Student: The target is a GNAT superfamily N-acetyltransferase from Nonomuraea: MIHLRQATPDDFPAIIGLIENAAAWLADKDTDQWQRPWPDRTARDARVMGGIEQRLTWVEERDGRVAATVTLTTAVQRELWAEHEPDTPALYLHRLVVHRDHAGHGMGAEIIDWAEARGPGLLRIDVWKTNESLHKYYLRQGFDFVGMSRLSGYPSAALFHRKMVTVG

The starting minibinder is: MSQTLKDAKAFKKELEGYKKGSEFSDDLLERFKKLAVAGAYNPTDEVVNTAYDVIQLIKEKFPDSPNTKKAHDTYIAFRLPGN

Modelled complex:
């Protein structure tokens, strides 16, 4: 059972390490995701730290080590979702990464469910255009494909959402 | 006032002095990138709002400069929580 805590600046090296662990695993897959930091290392690192400093980033620890991370915001993603109802209240899920040592045991699905419970009943994600396996993963998690973002030059342009089922 | 906020406000004021249609130089672009990095490490409401004002001013003063698109992409890359 997951027990996420908010990240602190001390977690920054471990969170970068999770991204790099995933990038190494992706290196022989049919995708260009994270084979280099987008658009460069300075910007990628700054976005990661920005999530930490804004208290948007969460981590899951196992055996005293960071095993997973996720970044969540309700801030309107106007440029990313410009063609797909950008002002609809949603929880935006970014950089969900589970360390390869912990993959395949449902931790990602637990984190998604945990995130859904924290939001207004609509989860939104953007996924690397070229990572078709990840598209299929999110479809299996109950997301629907919404369309492609028109944000120029942004490679994580495949948009998905999941609506919470109303319990009557 | 944080040094990040002081620097952002000073840059905004400097840009206000440019004539519309001027070139957004490589030097100005590099300085904007440094402010964007600093703002990511100190994202108070005032810093975030000032950064927004700066990118709007860049678009207004330098609409035809090739570096204006690069500045916009920089702003997005540092403000979008994204992957």
């Amino acid at each position: 059972m997951i027990h996420l805590r908010q990240a602190t600046p001390d977690d920054f090296p471990a969170i970068i390490g999770l991204i790099e662990n995933a990038a190494a695993w992706l290196a022989d897959k049919d995708t260009d995701q994270w084979q280099r930091p987008w658009p460069d290392r300075t910007a990628r690192d700054a976005r990661v730290m920005g999530g930490i400093e804004q208290r948007l980033t969460w981590v899951e620890e196992r055996d005293g080590r960071v095993a997973a991370t996720v970044t969540l915001t309700t801030a309107v993603q106007r440029e990313l979702w410009a063609e797909h109802e950008p002002d609809t209240p949603a929880l935006y899920l970014h950089r969900l990464v589970v360390h390869r040592d912990h993959a395949g045991h449902g931790m990602g699905a637990e984190i998604i469910d945990w995130a859904e419970a924290r939001g207004p009943g609509l989860l939104r994600i953007d996924v690397w255009k070229t990572n078709e396996s990840l598209h299929k993963y999110y479809l299996r998690q109950g997301f629907d494909f919404v369309g492609m973002s028109r944000l120029s030059g942004y490679p994580s342009a495949a948009l998905f959402h999941r609506k919470m089922v109303t319990v009557g | 006032m944080s040094q990040t906020l002081k620097d952002a406000k000073a840059f905004k004021k400097e840009l206000e002095g440019y004539k519309k249609g001027s070139e957004f130089s490589d030097d100005l672009l590099e300085r904007f990138k440094k402010l964007a990095v600093a703002g990511a490490y100190n994202p108070t409401d005032e810093v975030v709002n000032t950064a927004y004002d700066v990118i709007q001013l860049i678009k207004e003063k330098f609409p035809d400069s090739p570096n204006t698109k690069k500045a916009h992409d920089t702003y997005i890359a540092f403000r979008l929580p994204g992957n």

Tutor: Every structure and binding change here is a computational prediction, not an experimental observation.

Student: The first round is V54I+I76M, in binder helices 3 and 4. Is that predicted to bind better than the starting design, worse, or the same?

Tutor: Worse. Neither version settles into a reliable position on the target, so there are no trustworthy contacts to explain why, and neither mutation can be singled out. The start remains our working design.

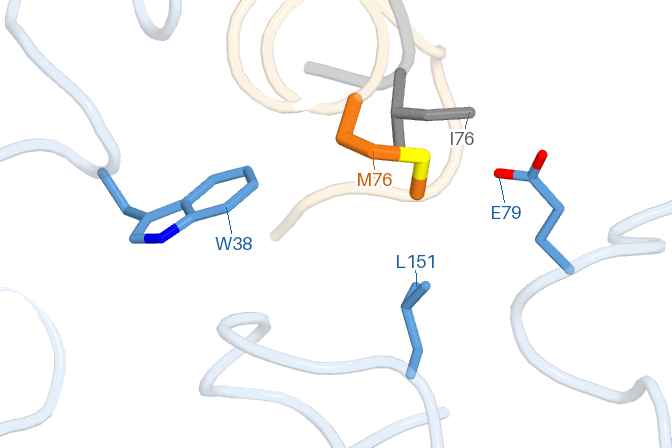
I76M is shown near target W38, E79 and L151, with the old side chain gray, the new one orange and target residues blue. Here and below, any dashes link polar atoms that lie close in one sampled model; the description keeps to bonds found in a majority of the models.

Student: Does N83H, at the binder's still unplaced tail, reduce affinity?

Tutor: Yes, predicted affinity seems to decrease. The placement stays uncertain, leaving the cause unclear, and N83 is kept.

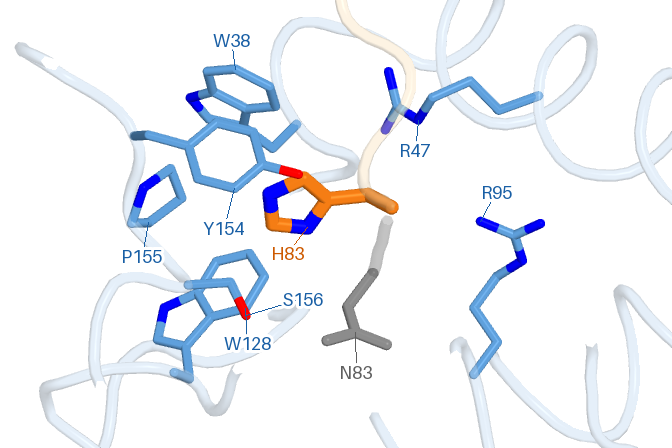
N83H is shown with target residues including R47, R95 and W128.

Student: How would you rate F78Y, in helix 4, where the phenylalanine has no dependable contacts to go on?

Tutor: Most likely beneficial, with a large predicted gain. The binder now has a credible pose, with Y78 resting against target helix residues A43 and A46. Tyrosine keeps a ring that can cover these small side chains, and its hydroxyl may suit a partly exposed edge. F78Y enters the working design.

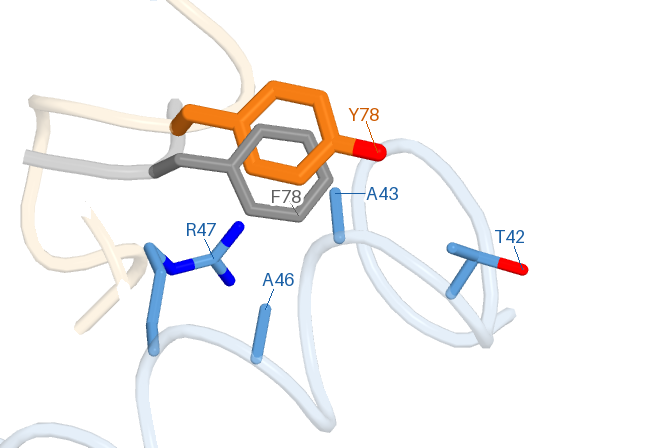
F78Y is shown with target T42, A43, A46 and R47.

Student: Binder Y75, in helix 4, lies against target E79 and hydrogen-bonds to it. Is Y75R enhancing, neutral or detrimental?

Tutor: Detrimental, by the prediction. Arginine forms a salt bridge with E79, and binder H72 gains a hydrogen bond to target S152, but binder D45 and V48 lose contacts around target T74 and A75. The new charge pair may come at the cost of how helix 3 sits. Y75 stays.

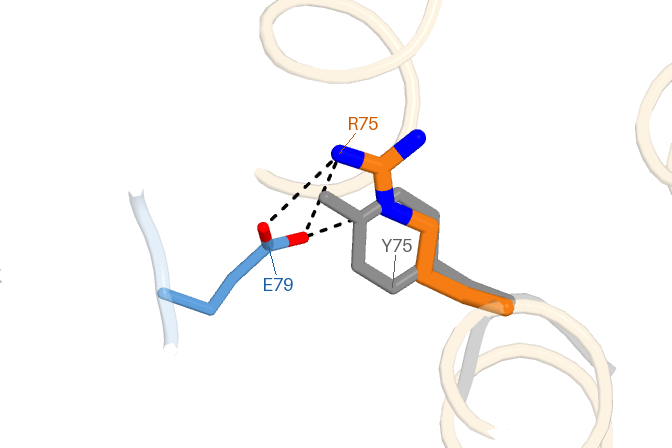
Y75R is shown beside target E79.

Student: Binder V48, in helix 3, touches target A75. Is V48L better, worse or the same?

Tutor: Far worse in predicted binding. Leucine finds no stable contact, and binder D45 and H72 lose their hydrogen bonds to target T74 and S152, although binder Y78 and G82 gain contacts. The longer side chain probably doesn't fit where valine does, so V48 stays.

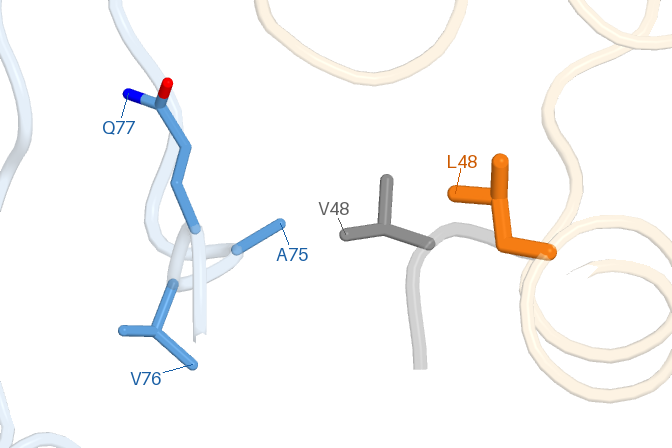
V48L is shown with target A75, V76 and Q77.

Student: In helix 4, binder H72 hydrogen-bonds to the backbone of target S152. Does H72L reduce affinity?

Tutor: Yes, modelled affinity drops sharply. Leucine's side chain cannot make that bond and has no lasting partner. Binder L80 also leaves target E79, while binder Q56 gains a bond to it. Position 72 seems to need a polar group, and histidine is retained.

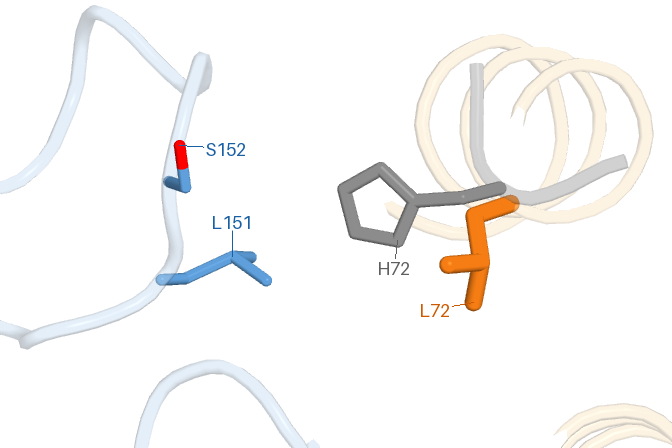
H72L is shown with target L151 and S152.

Student: Binder Y52, in helix 3, leans on target R78 and E79. How does Y52Q rate?

Tutor: Most likely harmful, and the predicted loss is large. Glutamine only grazes E79, and binder D45 and L80 lose contacts too. A flat ring probably supports those long target side chains better than a flexible amide does. We keep Y52.

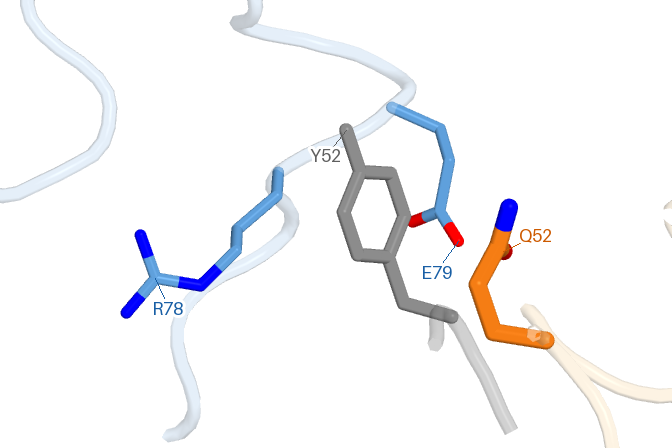
Y52Q is shown with target R78 and E79.

Student: Next is A38S+D45P. Binder A38, in helix 2, has no consistent contact, while D45, early in helix 3, touches and hydrogen-bonds to target T74 and A75. How would you classify the pair?

Tutor: Enhancing, in the prediction, so both join the working design. S38 still has no regular partner, and P45 sits against A75 without the hydrogen bonds. Proline often suits a helix's first turn and might steady this one, but the round doesn't separate the two mutations.

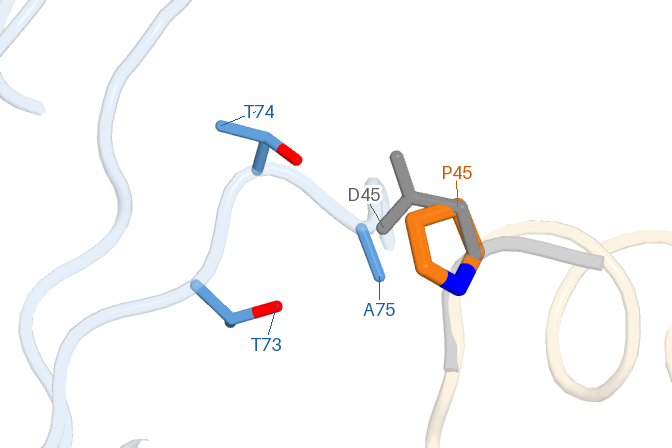
D45P is shown with target T73, T74 and A75.

Student: Binder I76, in helix 4, nestles among target W38, L151 and Y154. Is I76L better, worse or the same?

Tutor: About the same, as computed. Leucine keeps only L151. Binder Q56, K59 and H72 gain polar links to target E79, while H72, Y75 and L80 each lose an earlier contact. These changes may cancel out, and I76 remains.

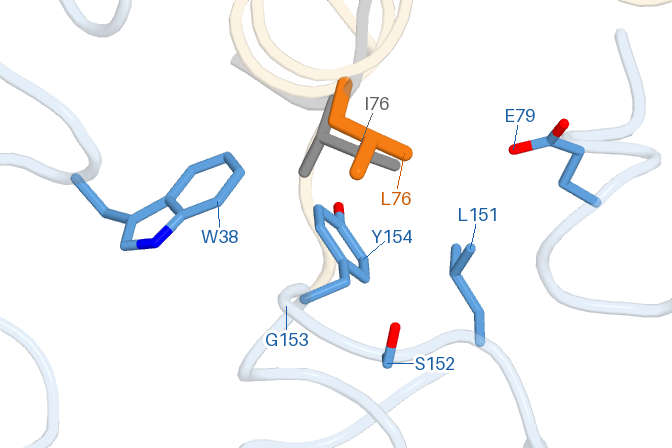
I76L is shown with target residues including W38, L151 and Y154.

Student: Binder R79, in the tail loop, hydrogen-bonds through its backbone to target Q77. Does R79N reduce affinity?

Tutor: No, predicted affinity seems to increase. N79 itself holds no steady contact, but binder N49 now bonds to target R78, and binder Q56 and K59 engage target E79. Meanwhile binder H72, Y75 and I76 lose links to target S152, E79 and Y154, respectively. The benefit looks indirect, perhaps a shift favoring helix 3. R79N is carried forward.

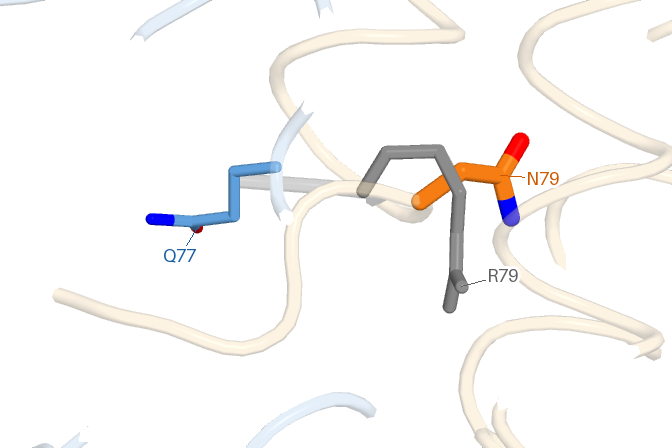
R79N is shown beside target Q77.

Student: Back to binder Y52, still against target R78 and E79. How do you rate Y52H?

Tutor: Most likely neutral for predicted binding. Histidine keeps both contacts, binder H72 switches its bond from target E79 to S152, and binder P81 reaches target H94. Given how glutamine fared, the ring appears to be what matters. The working design keeps tyrosine.

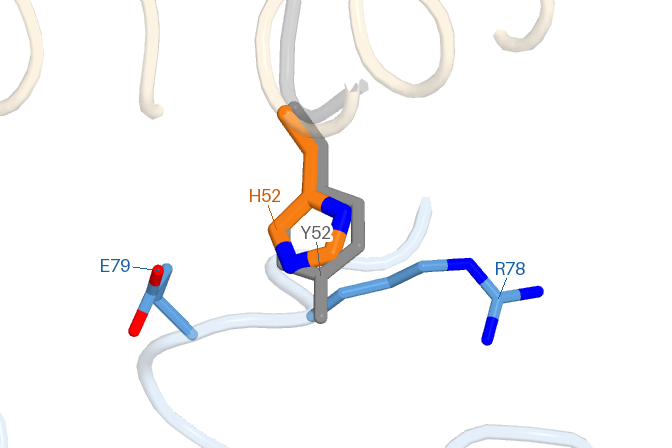
Y52H is shown with target R78 and E79.

Student: Binder P45 rests on target A75. Is P45F enhancing, neutral or detrimental?

Tutor: Neutral, according to the model. Phenylalanine lies against target T74 instead, apparently trading one contact for another. P45 stays, though proline doesn't seem essential.

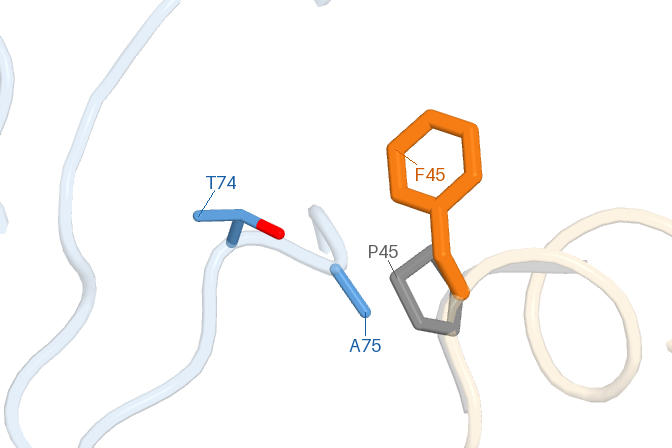
P45F is shown with target T74 and A75.

Student: Binder T44, in the loop before helix 3, just brushes target Q54 and A75. Is T44I better, worse or the same?

Tutor: Expected binding is about the same. Isoleucine meets Q54, as does the backbone of binder Y41, but binder N49 loses its bond to target R78. That looks like an even exchange, and T44 stays.

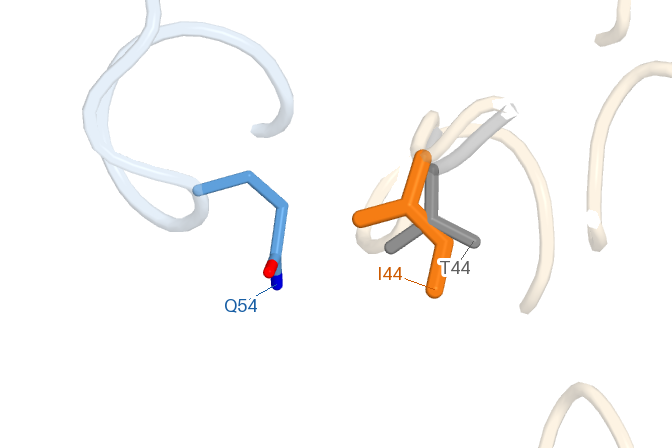
T44I is shown beside target Q54.

Student: In helix 4, binder Y75 touches target E79, while binder A77 touches target P39 and bonds through its backbone to target R47. Does Y75F+A77L reduce affinity?

Tutor: Yes, computed affinity falls steeply, so neither is kept. Both new residues preserve those contacts, binder Y78 loses target A46, and binder H72 gains packing against E79. That hardly explains so large a drop. Crowding by leucine or the missing hydroxyl could contribute, but we can't tell which.

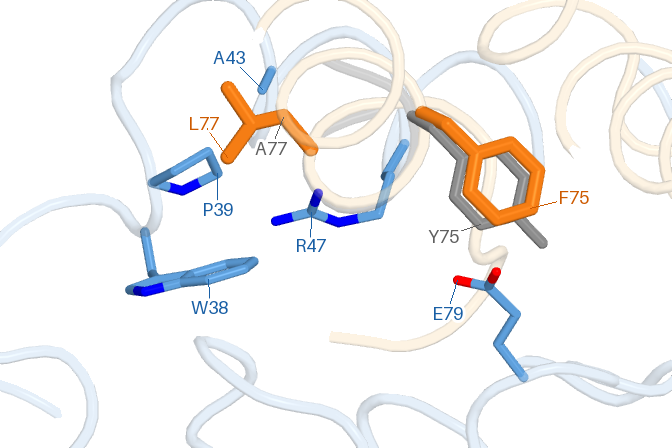
Y75F+A77L is shown with target W38, P39, A43, R47 and E79.

Student: Binder N83 now lies against target W128. How would you classify N83I?

Tutor: Neutral in the prediction. Isoleucine keeps W128, adds target W38, Y154, P155 and S156, and bonds through its backbone to target R47. The contacts don't explain why this brings no gain. N83 stays.

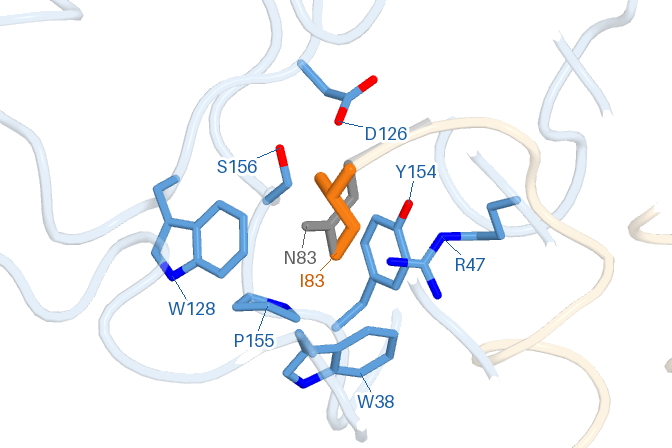
N83I is shown with target residues including W38, R47, W128 and Y154.

Student: Which design comes out best overall?

Tutor: The one carrying A38S+D45P+F78Y+R79N, which has a confidently modelled interface and is predicted to bind far better than the start: MSQTLKDAKAFKKELEGYKKGSEFSDDLLERFKKLAVSGAYNPTPEVVNTAYDVIQLIKEKFPDSPNTKKAHDTYIAYNLPGN

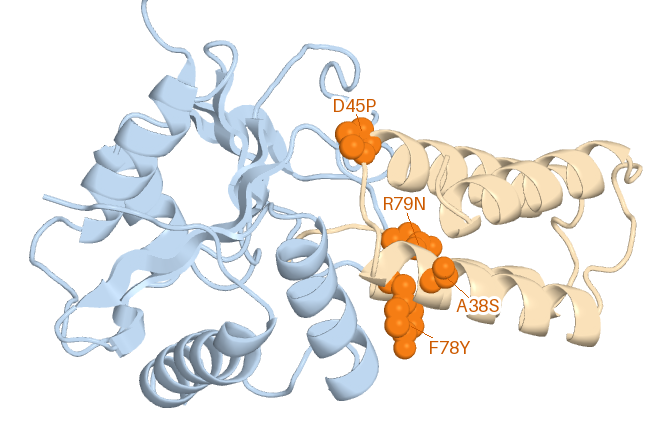
The final complex is shown with the target pale blue, the binder pale orange and side chains that differ from the start as orange spheres.

Student: So what does this target want from a binder?

Tutor: The predictions favor an interface built on helices 3 and 4 and the tail. In helix 4, they favor tyrosine at 78 against target A43 and A46, a hydrogen-bonding histidine at 72, and isoleucine or leucine at 76 by target L151. In helix 3, they favor compact valine at 48 against target A75 and a ring at 52 over target R78 and E79, with binder N49, Q56 and K59 supplying polar partners for that charged pair. The tail does better with asparagine than arginine at 79, and its backbone bonds to target R47, Q77 and R95.

Binder positions 44, 45 and 83 accept the hydrophobic replacements tried, without benefit. The predictions argue against leucine at 48 or 72, glutamine at 52, arginine at 75 and the pair Y75F+A77L, and, with less structural support, against N83H and V54I+I76M.